The starting design is a 90-residue minibinder that lays its fourth strand alongside a strand of the target, a bacterial IS200/IS605 family transposase.

Target sequence: MSDSVYSEINFHITWHTKSNLPLIKPEIETKLFQFLKHKIIETSEVYFHAVGGIEDHIHLAVSVPPSLLMSEWIGQLKGGSSYHINQTSNHKLLQWQRGYGIVSFGTKDLQWVINYVLN

Starting design: DDEIFDFPVESVDGLVLRIHAEDGDPDAPLKEFPLSEFVLPSSPNTSFAFFDDDDADPILLVRYDPATGTLRVRKKNFDPDDKVRVELAR

Backbone model:
């Protein structure tokens, strides 16, 4: 067991609804954010800081371990969230655009990024 | 193998970055990025990285430097035989 590796990896992550359509209406927004928060908190060594957004995109602030496969993990969040939202409807209420964006930030900026995400 | 595009802009508010096929319909871009919806860093060594869902490497790196009013777009990992145009629109 190695005990000499230390890392702080903080990401601001964003992705958009399909065609930037305003799909994240108030009636699904709470369910969407709760699903994402719950899913992130369940992930080993990942720390949830904030989720936010408006009708056509979301923002996440998280801290992650260096071993996390980011593209796979984000795919699970995107796919899981749209599936969760759409289960109670005969049509797709929520669809995501392909791709996502990431900016890393230093821990000294954590509170600023949290405030930005929650704005 | 990276292409770099520099755009003079006062602000990213309301700006959309579009990637077109060179011979494509100008009303049907390959990719579209509403820049005000991203946190664009201005640190010298930090860029916003955009990924396709299936790729481990970023396809675009974007940085806005408000001190010089420069938006820099670096295109990465495109097939060199696929010619594209980069458009900055409002």
């Amino acid at each position: 067991m190695s005990d000499s590796v230390y890392s702080e990896i903080n990401f601001h992550i964003t992705w958009h609804t399909k065609s930037n359509l305003p799909l994240i209406k108030p009636e699904i927004e709470t369910k969407l954010f709760q699903f994402l928060k719950h899913k992130i908190i369940e992930t080993s060594e990942v720390y949830f800081h904030a989720v936010g957004g408006i009708e056509d995109h979301i923002h996440l602030a998280v801290s992650v371990p260096p071993s996390l496969l980011m593209s796979e993990w984000i795919g699970q969040l995107k796919g899981g969230s749209s599936y969760h939202i759409n289960q109670t409807s005969n049509h797709k209420l929520l669809q995501w655009q392909r791709g996502y964006g990431i900016v890393s930030f230093g821990t000294k900026d954590l509170q600023w990024v949290i405030n930005y995400v929650l704005n | 193998d990276d292409e770099i595009f520099d755009f003079p802009v006062e602000s990213v508010d309301g700006l959309v970055l579009r990637i077109h096929a060179e011979d494509g319909d100008p009303d049907a871009p390959l990719k579209e990025f509403p820049l005000s919806e991203f946190v664009l860093p201005s640190s010298p060594n930090t860029s916003f990285a955009f990924f396709d869902d299936d790729d481990a490497d970023p396809i675009l790196l974007v940085r806005y430097d408000p001190a010089t009013g420069t938006l820099r777009v670096r295109k990465k990992n495109f097939d060199p035989d696929d010619k594209v145009r980069v458009e900055l629109a409002r």

Binder Ala49 and Phe51 form backbone hydrogen bonds with target Ile102 and Tyr100, while binder Phe48, Phe50 and Phe51 cover the target stretch from Gly99 to Val103. In the following loop, binder Asp52, Asp53 and Asp54 form salt bridges with target Arg98 or Lys78. All structures and binding effects here are computed, not measured.

The first candidate, Pro58Gly, is computed to be unfavorable. This binder loop proline has no lasting contact with the target, yet the variant cannot be placed reliably. Contacts don't explain that, though flexible glycine may loosen a loop that proline stiffens.

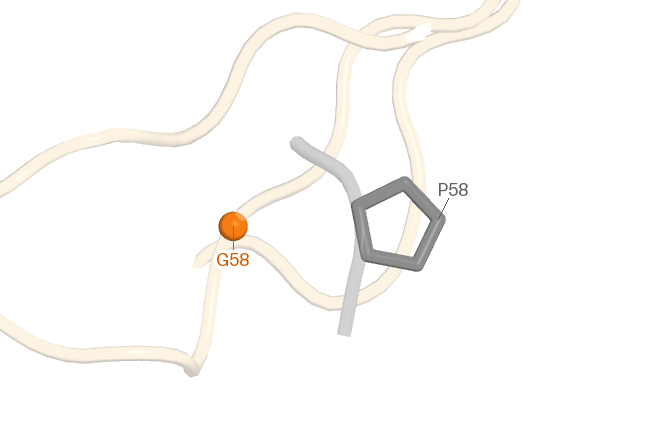
Pro58Gly overlaid on the earlier pose, with the old side chain gray, the new one orange, and no target residue (blue in these close-ups) near enough to draw. In every panel, a dashed line is a polar contact in that particular model; only those that persist from model to model count as bonds in the text.

With Glu37Leu and Phe50Asn together, computed binding goes down. The loop glutamate only grazes target His57 and His59, while the strand phenylalanine rests against target Gly99 and Tyr100. The variant's position is uncertain, and either the lost charge or the lost ring could be responsible.

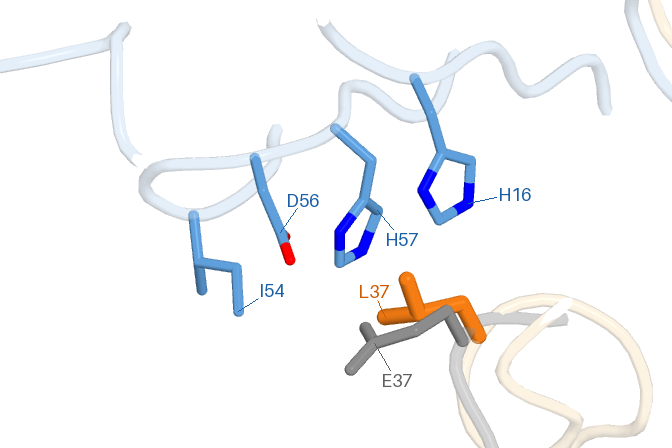
Glu37Leu overlaid on the earlier pose, with target His16, Ile54, Asp56 and His57.

Glu37Lys alone also gives a predicted loss, again with no dependable pose. Reversing the charge may suit the nearby target histidines poorly, although the glutamate's contacts are too faint to settle that.

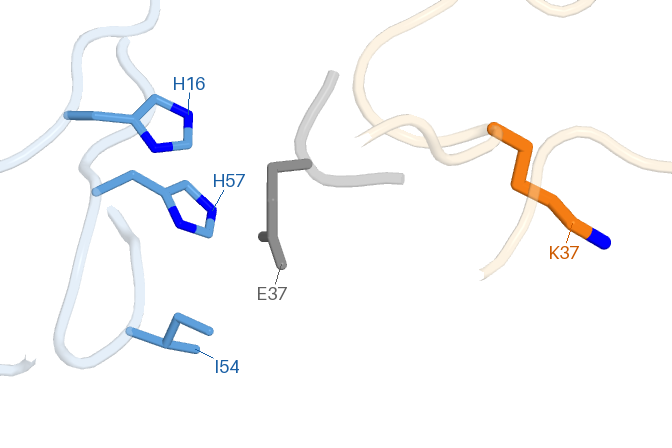
Glu37Lys overlaid on the earlier pose, with target His16, Ile54 and His57.

Phe51Trp is predicted to destabilize the complex. The phenylalanine lies against target Tyr100 and Ile102 right where the strands pair. Tryptophan's double ring may be too bulky here, but the model is too unsure to show a clash.

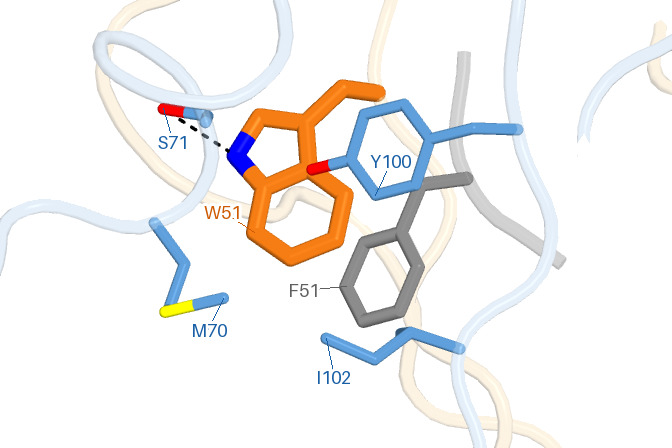
Phe51Trp with target Met70, Ser71, Tyr100 and Ile102.

For Asp53Ser, computed binding falls. The aspartate forms a salt bridge with target Lys78, leans on Arg98 and hydrogen-bonds to the Gly99 backbone. Serine is shorter and uncharged, which probably costs the salt bridge, though its own contacts cannot be established.

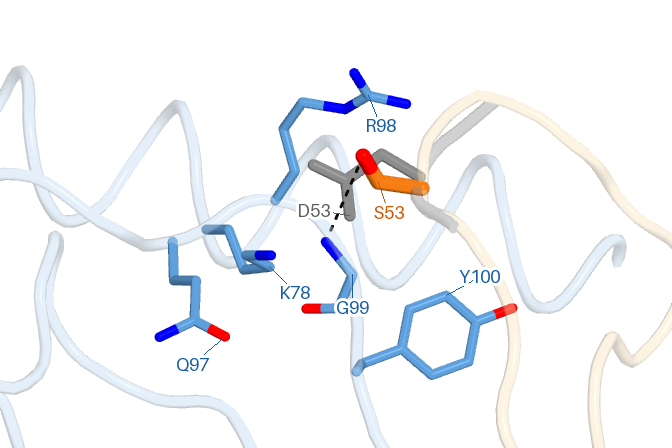
Asp53Ser with target Lys78 and Gln97 through Tyr100.

Phe38Leu brings a predicted gain and becomes the running best. The loop phenylalanine sits against target Thr14, whereas leucine makes no persistent target contact. The contacts don't account for the gain; perhaps the smaller residue lets the loop settle more easily.

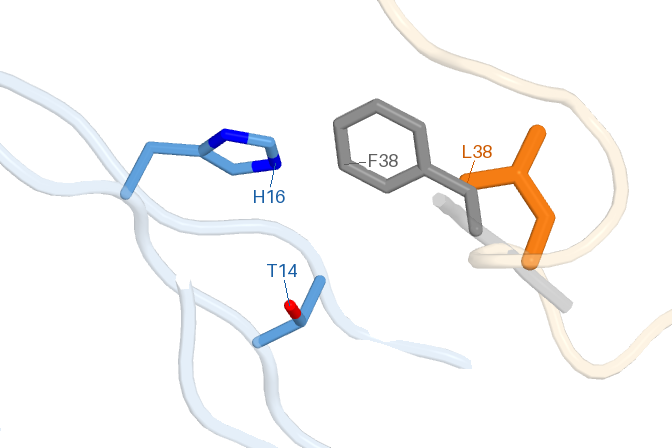
Phe38Leu with target Thr14 and His16.

Adding Ser47Glu and Phe51Leu is computed to be strongly unfavorable, so neither is kept. Binder Ser47 only brushes target Ile102 and Val103, and the variant has no trustworthy pose. A charge near those hydrophobic residues could hurt, as could removing the ring from beside target Tyr100, but the effects cannot be separated.

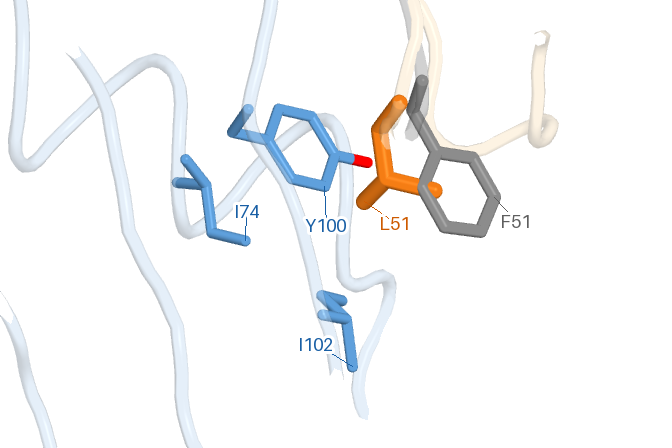
Phe51Leu overlaid on the earlier pose, with target Ile74, Tyr100 and Ile102.

Ser36Val with Phe50Trp is predicted to stabilize the complex, and both join Leu38 in the running best. Position 36 trades a backbone hydrogen bond to target Tyr116 for light contact with Trp112 and Tyr116. Trp50 retains the contacts with target Gly99 and Tyr100 and reaches Gly101, plausibly because glycines leave room for a broad ring.

Elsewhere, binder Glu37 gains contact with target His12 and a hydrogen bond to Tyr116, and binder Leu40 meets target Asp109. Binder Lys31 loses hydrogen bonds to target Gln97 and Arg98, and binder Phe48 leaves target Thr14. The credit belongs to the pair, since neither edit is tested alone.

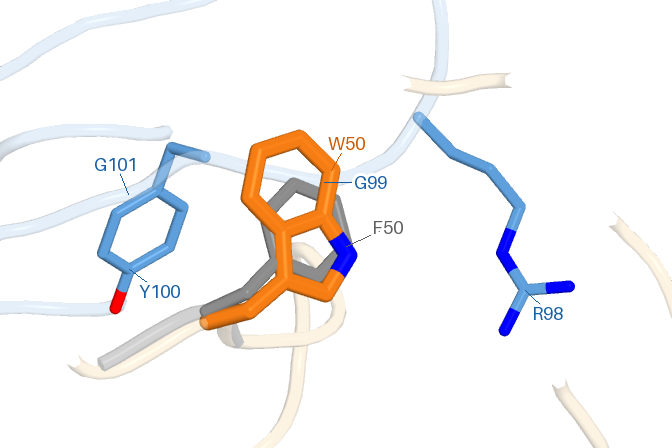
Phe50Trp with target Arg98 through Gly101.

Phe51Tyr leaves computed binding essentially unchanged, and Phe51 stays. Tyrosine preserves the backbone bond to target Tyr100 and the packing against Tyr100 and Ile102. A six-membered aromatic ring seems to be what fits, with the hydroxyl adding little.

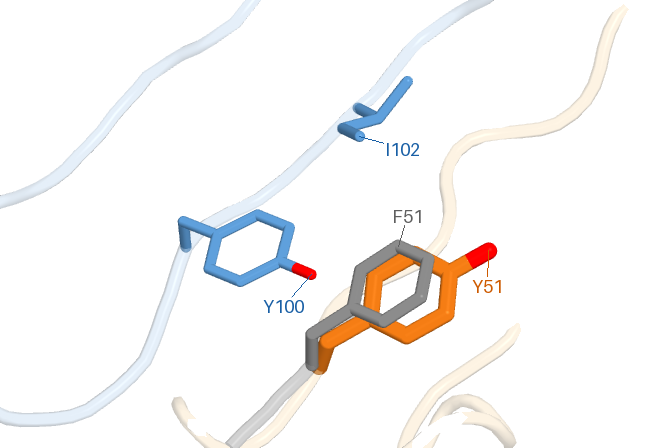
Phe51Tyr with target Tyr100 and Ile102.

Phe51Pro produces a large predicted loss, and the binder can no longer be positioned with confidence. Proline lacks both the aromatic ring and the backbone NH used in strand pairing, so it likely disrupts packing and hydrogen bonding at target Tyr100 together.

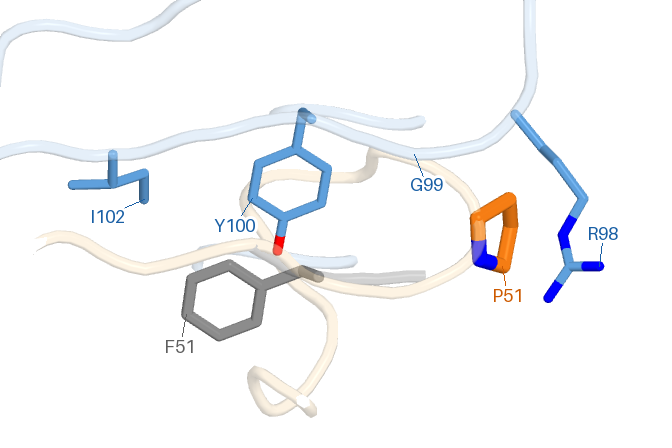
Phe51Pro overlaid on the earlier pose, with target Arg98, Gly99, Tyr100 and Ile102.

Asp55Thr is computed to be about neutral and is not carried forward. The loop aspartate only skims target Ser71 and Tyr100, and threonine holds no regular contact, so this charge appears dispensable. Meanwhile, binder Trp50 picks up target His16, and binder Thr46 loses its hydrogen bond to the target Ser104 backbone.

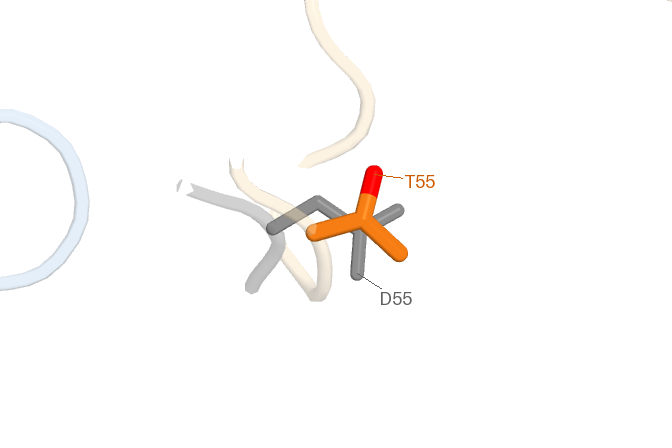
Asp55Thr, with no target residue close enough to draw.

Computed binding drops sharply with Asp53Ala. Alanine gives up the salt bridge to target Lys78, the contact with Arg98 and the hydrogen bond to Gly99, leaving just a faint touch on Ser71 and Gly99. Together with the serine result, this suggests that the carboxylate matters. New hydrogen bonds from binder Lys31 to target Gln97 and binder Glu37 to target His59 apparently don't compensate, and binder Leu40 and Thr46 lose their contacts with target Asp109 and Ser104.

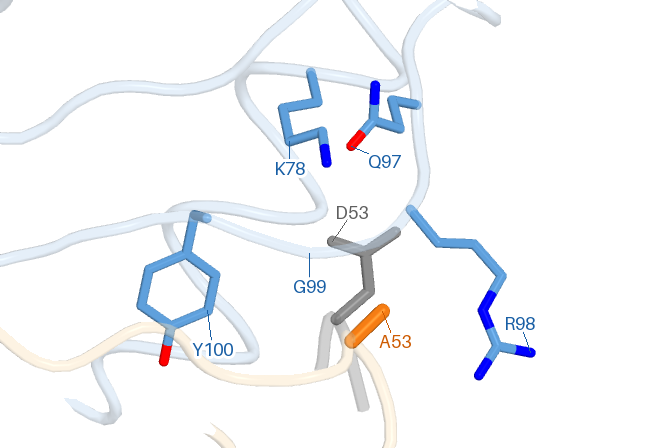
Asp53Ala with target Lys78 and Gln97 through Tyr100.

Ser47Leu is predicted to destabilize the complex substantially. Serine lightly contacts target Ile102, Val103 and Ser104, and leucine still brushes the first two. The shifts elsewhere match those seen with Asp53Ala. The local contacts don't explain so large a loss, though this strand position may simply tolerate larger side chains poorly.

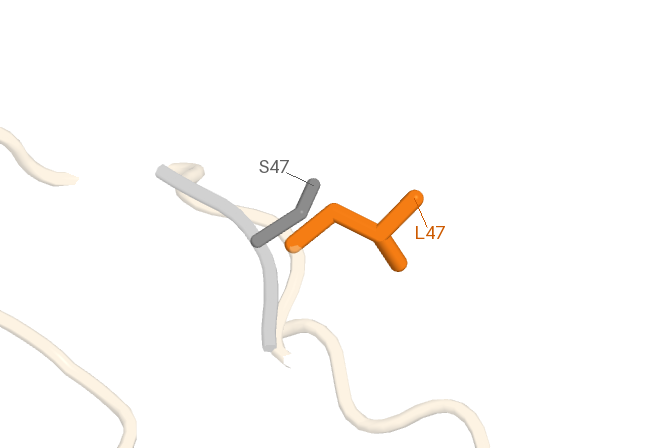
Ser47Leu, with no target residue close enough to draw.

Ser42Tyr is also computed to be very unfavorable. The loop serine nestles against target Lys108 and hydrogen-bonds to Asp109 through both backbone and side chain. Tyrosine instead bonds to target His12 and lies against Phe105, Asp109, Trp112 and Val113. Binder Lys31 regains target Gln97, but binder Glu37 loses target His12, and binder Leu40 loses target Phe105 and Asp109. The ring seems to win its contacts by displacing a loop that already fits.

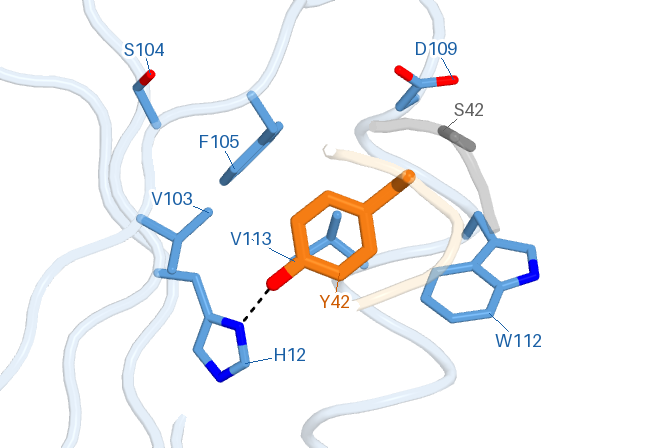
Ser42Tyr with the old binder overlaid on the new pose, showing target His12, Phe105, Asp109, Trp112 and Val113 among others.

With Lys31Gln, computed binding goes up markedly, making this the running best. On the binder's third strand, lysine hydrogen-bonds to target Thr14 and His16 and lies against His16. Glutamine keeps the Thr14 bond and the His16 packing but drops the His16 bond. Binder Ser43 gains a hydrogen bond to target Asp109, while binder Trp50 loses target Gly101. A neutral amide may be cheaper to bury here than a positive charge, although the contacts alone don't explain the size of the gain.

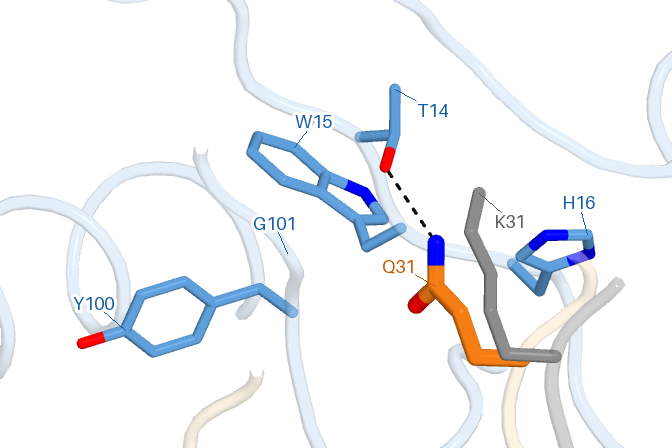
Lys31Gln with target Thr14, Trp15, His16, Tyr100 and Gly101.

Phe48Leu makes no appreciable predicted difference, so Phe48 remains. Leucine covers target Gly101 and Val103 just as phenylalanine does, suggesting that hydrophobic bulk is enough here.

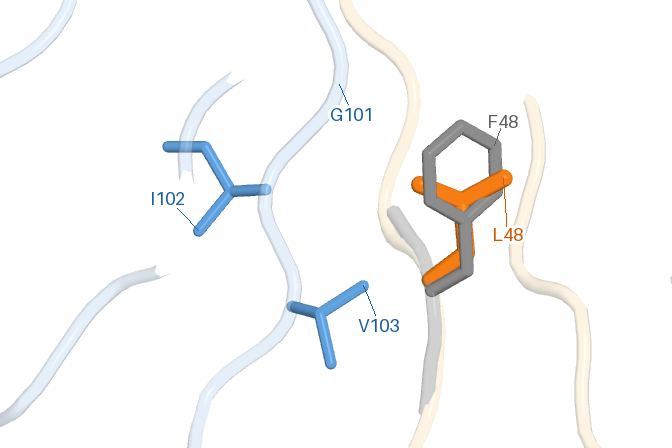
Phe48Leu with target Gly101, Ile102 and Val103.

The best design overall carries Lys31Gln, Ser36Val, Phe38Leu and Phe50Trp. Its computed binding is far above that of the start, and its interface is modelled with confidence.

Final design: DDEIFDFPVESVDGLVLRIHAEDGDPDAPLQEFPLVELVLPSSPNTSFAWFDDDDADPILLVRYDPATGTLRVRKKNFDPDDKVRVELAR

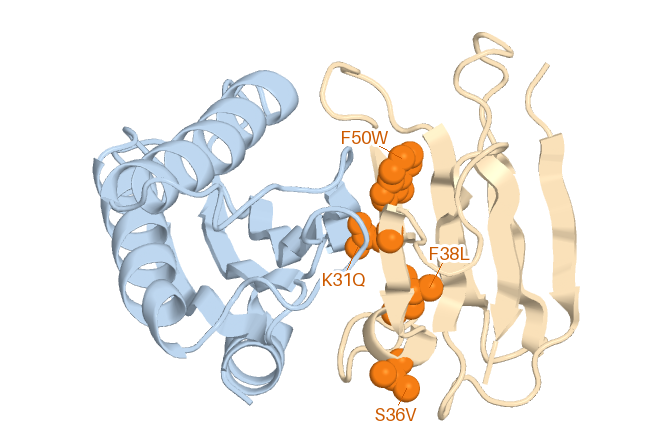
The final complex, with the target pale blue, the binder pale orange and the side chains that differ from the start as orange spheres.

For this target, the predictions favor a binder strand paired with target Tyr100 and Ile102 through the backbone of binder positions 49 and 51. They favor Phe or Tyr at binder 51, a hydrophobic residue such as Phe or Leu at 48, and an aromatic at 50, where Trp has support only alongside Val36. Just past the strand, binder Asp53 should keep its carboxylate facing target Lys78, with binder Asp52 meeting target Arg98.

Around that core, the predictions favor neutral, polar Gln at binder 31 against target Thr14 and His16, Leu over Phe at 38, and Glu at 37 near target His12 and Tyr116. Small, polar Ser42 and Ser43 hold the binder loop against target Asp109. The edits predicted to be worth avoiding are Pro or Trp at 51, small neutral residues at 53, bulky ones at 42 or 47, Lys at 37 and Gly at 58.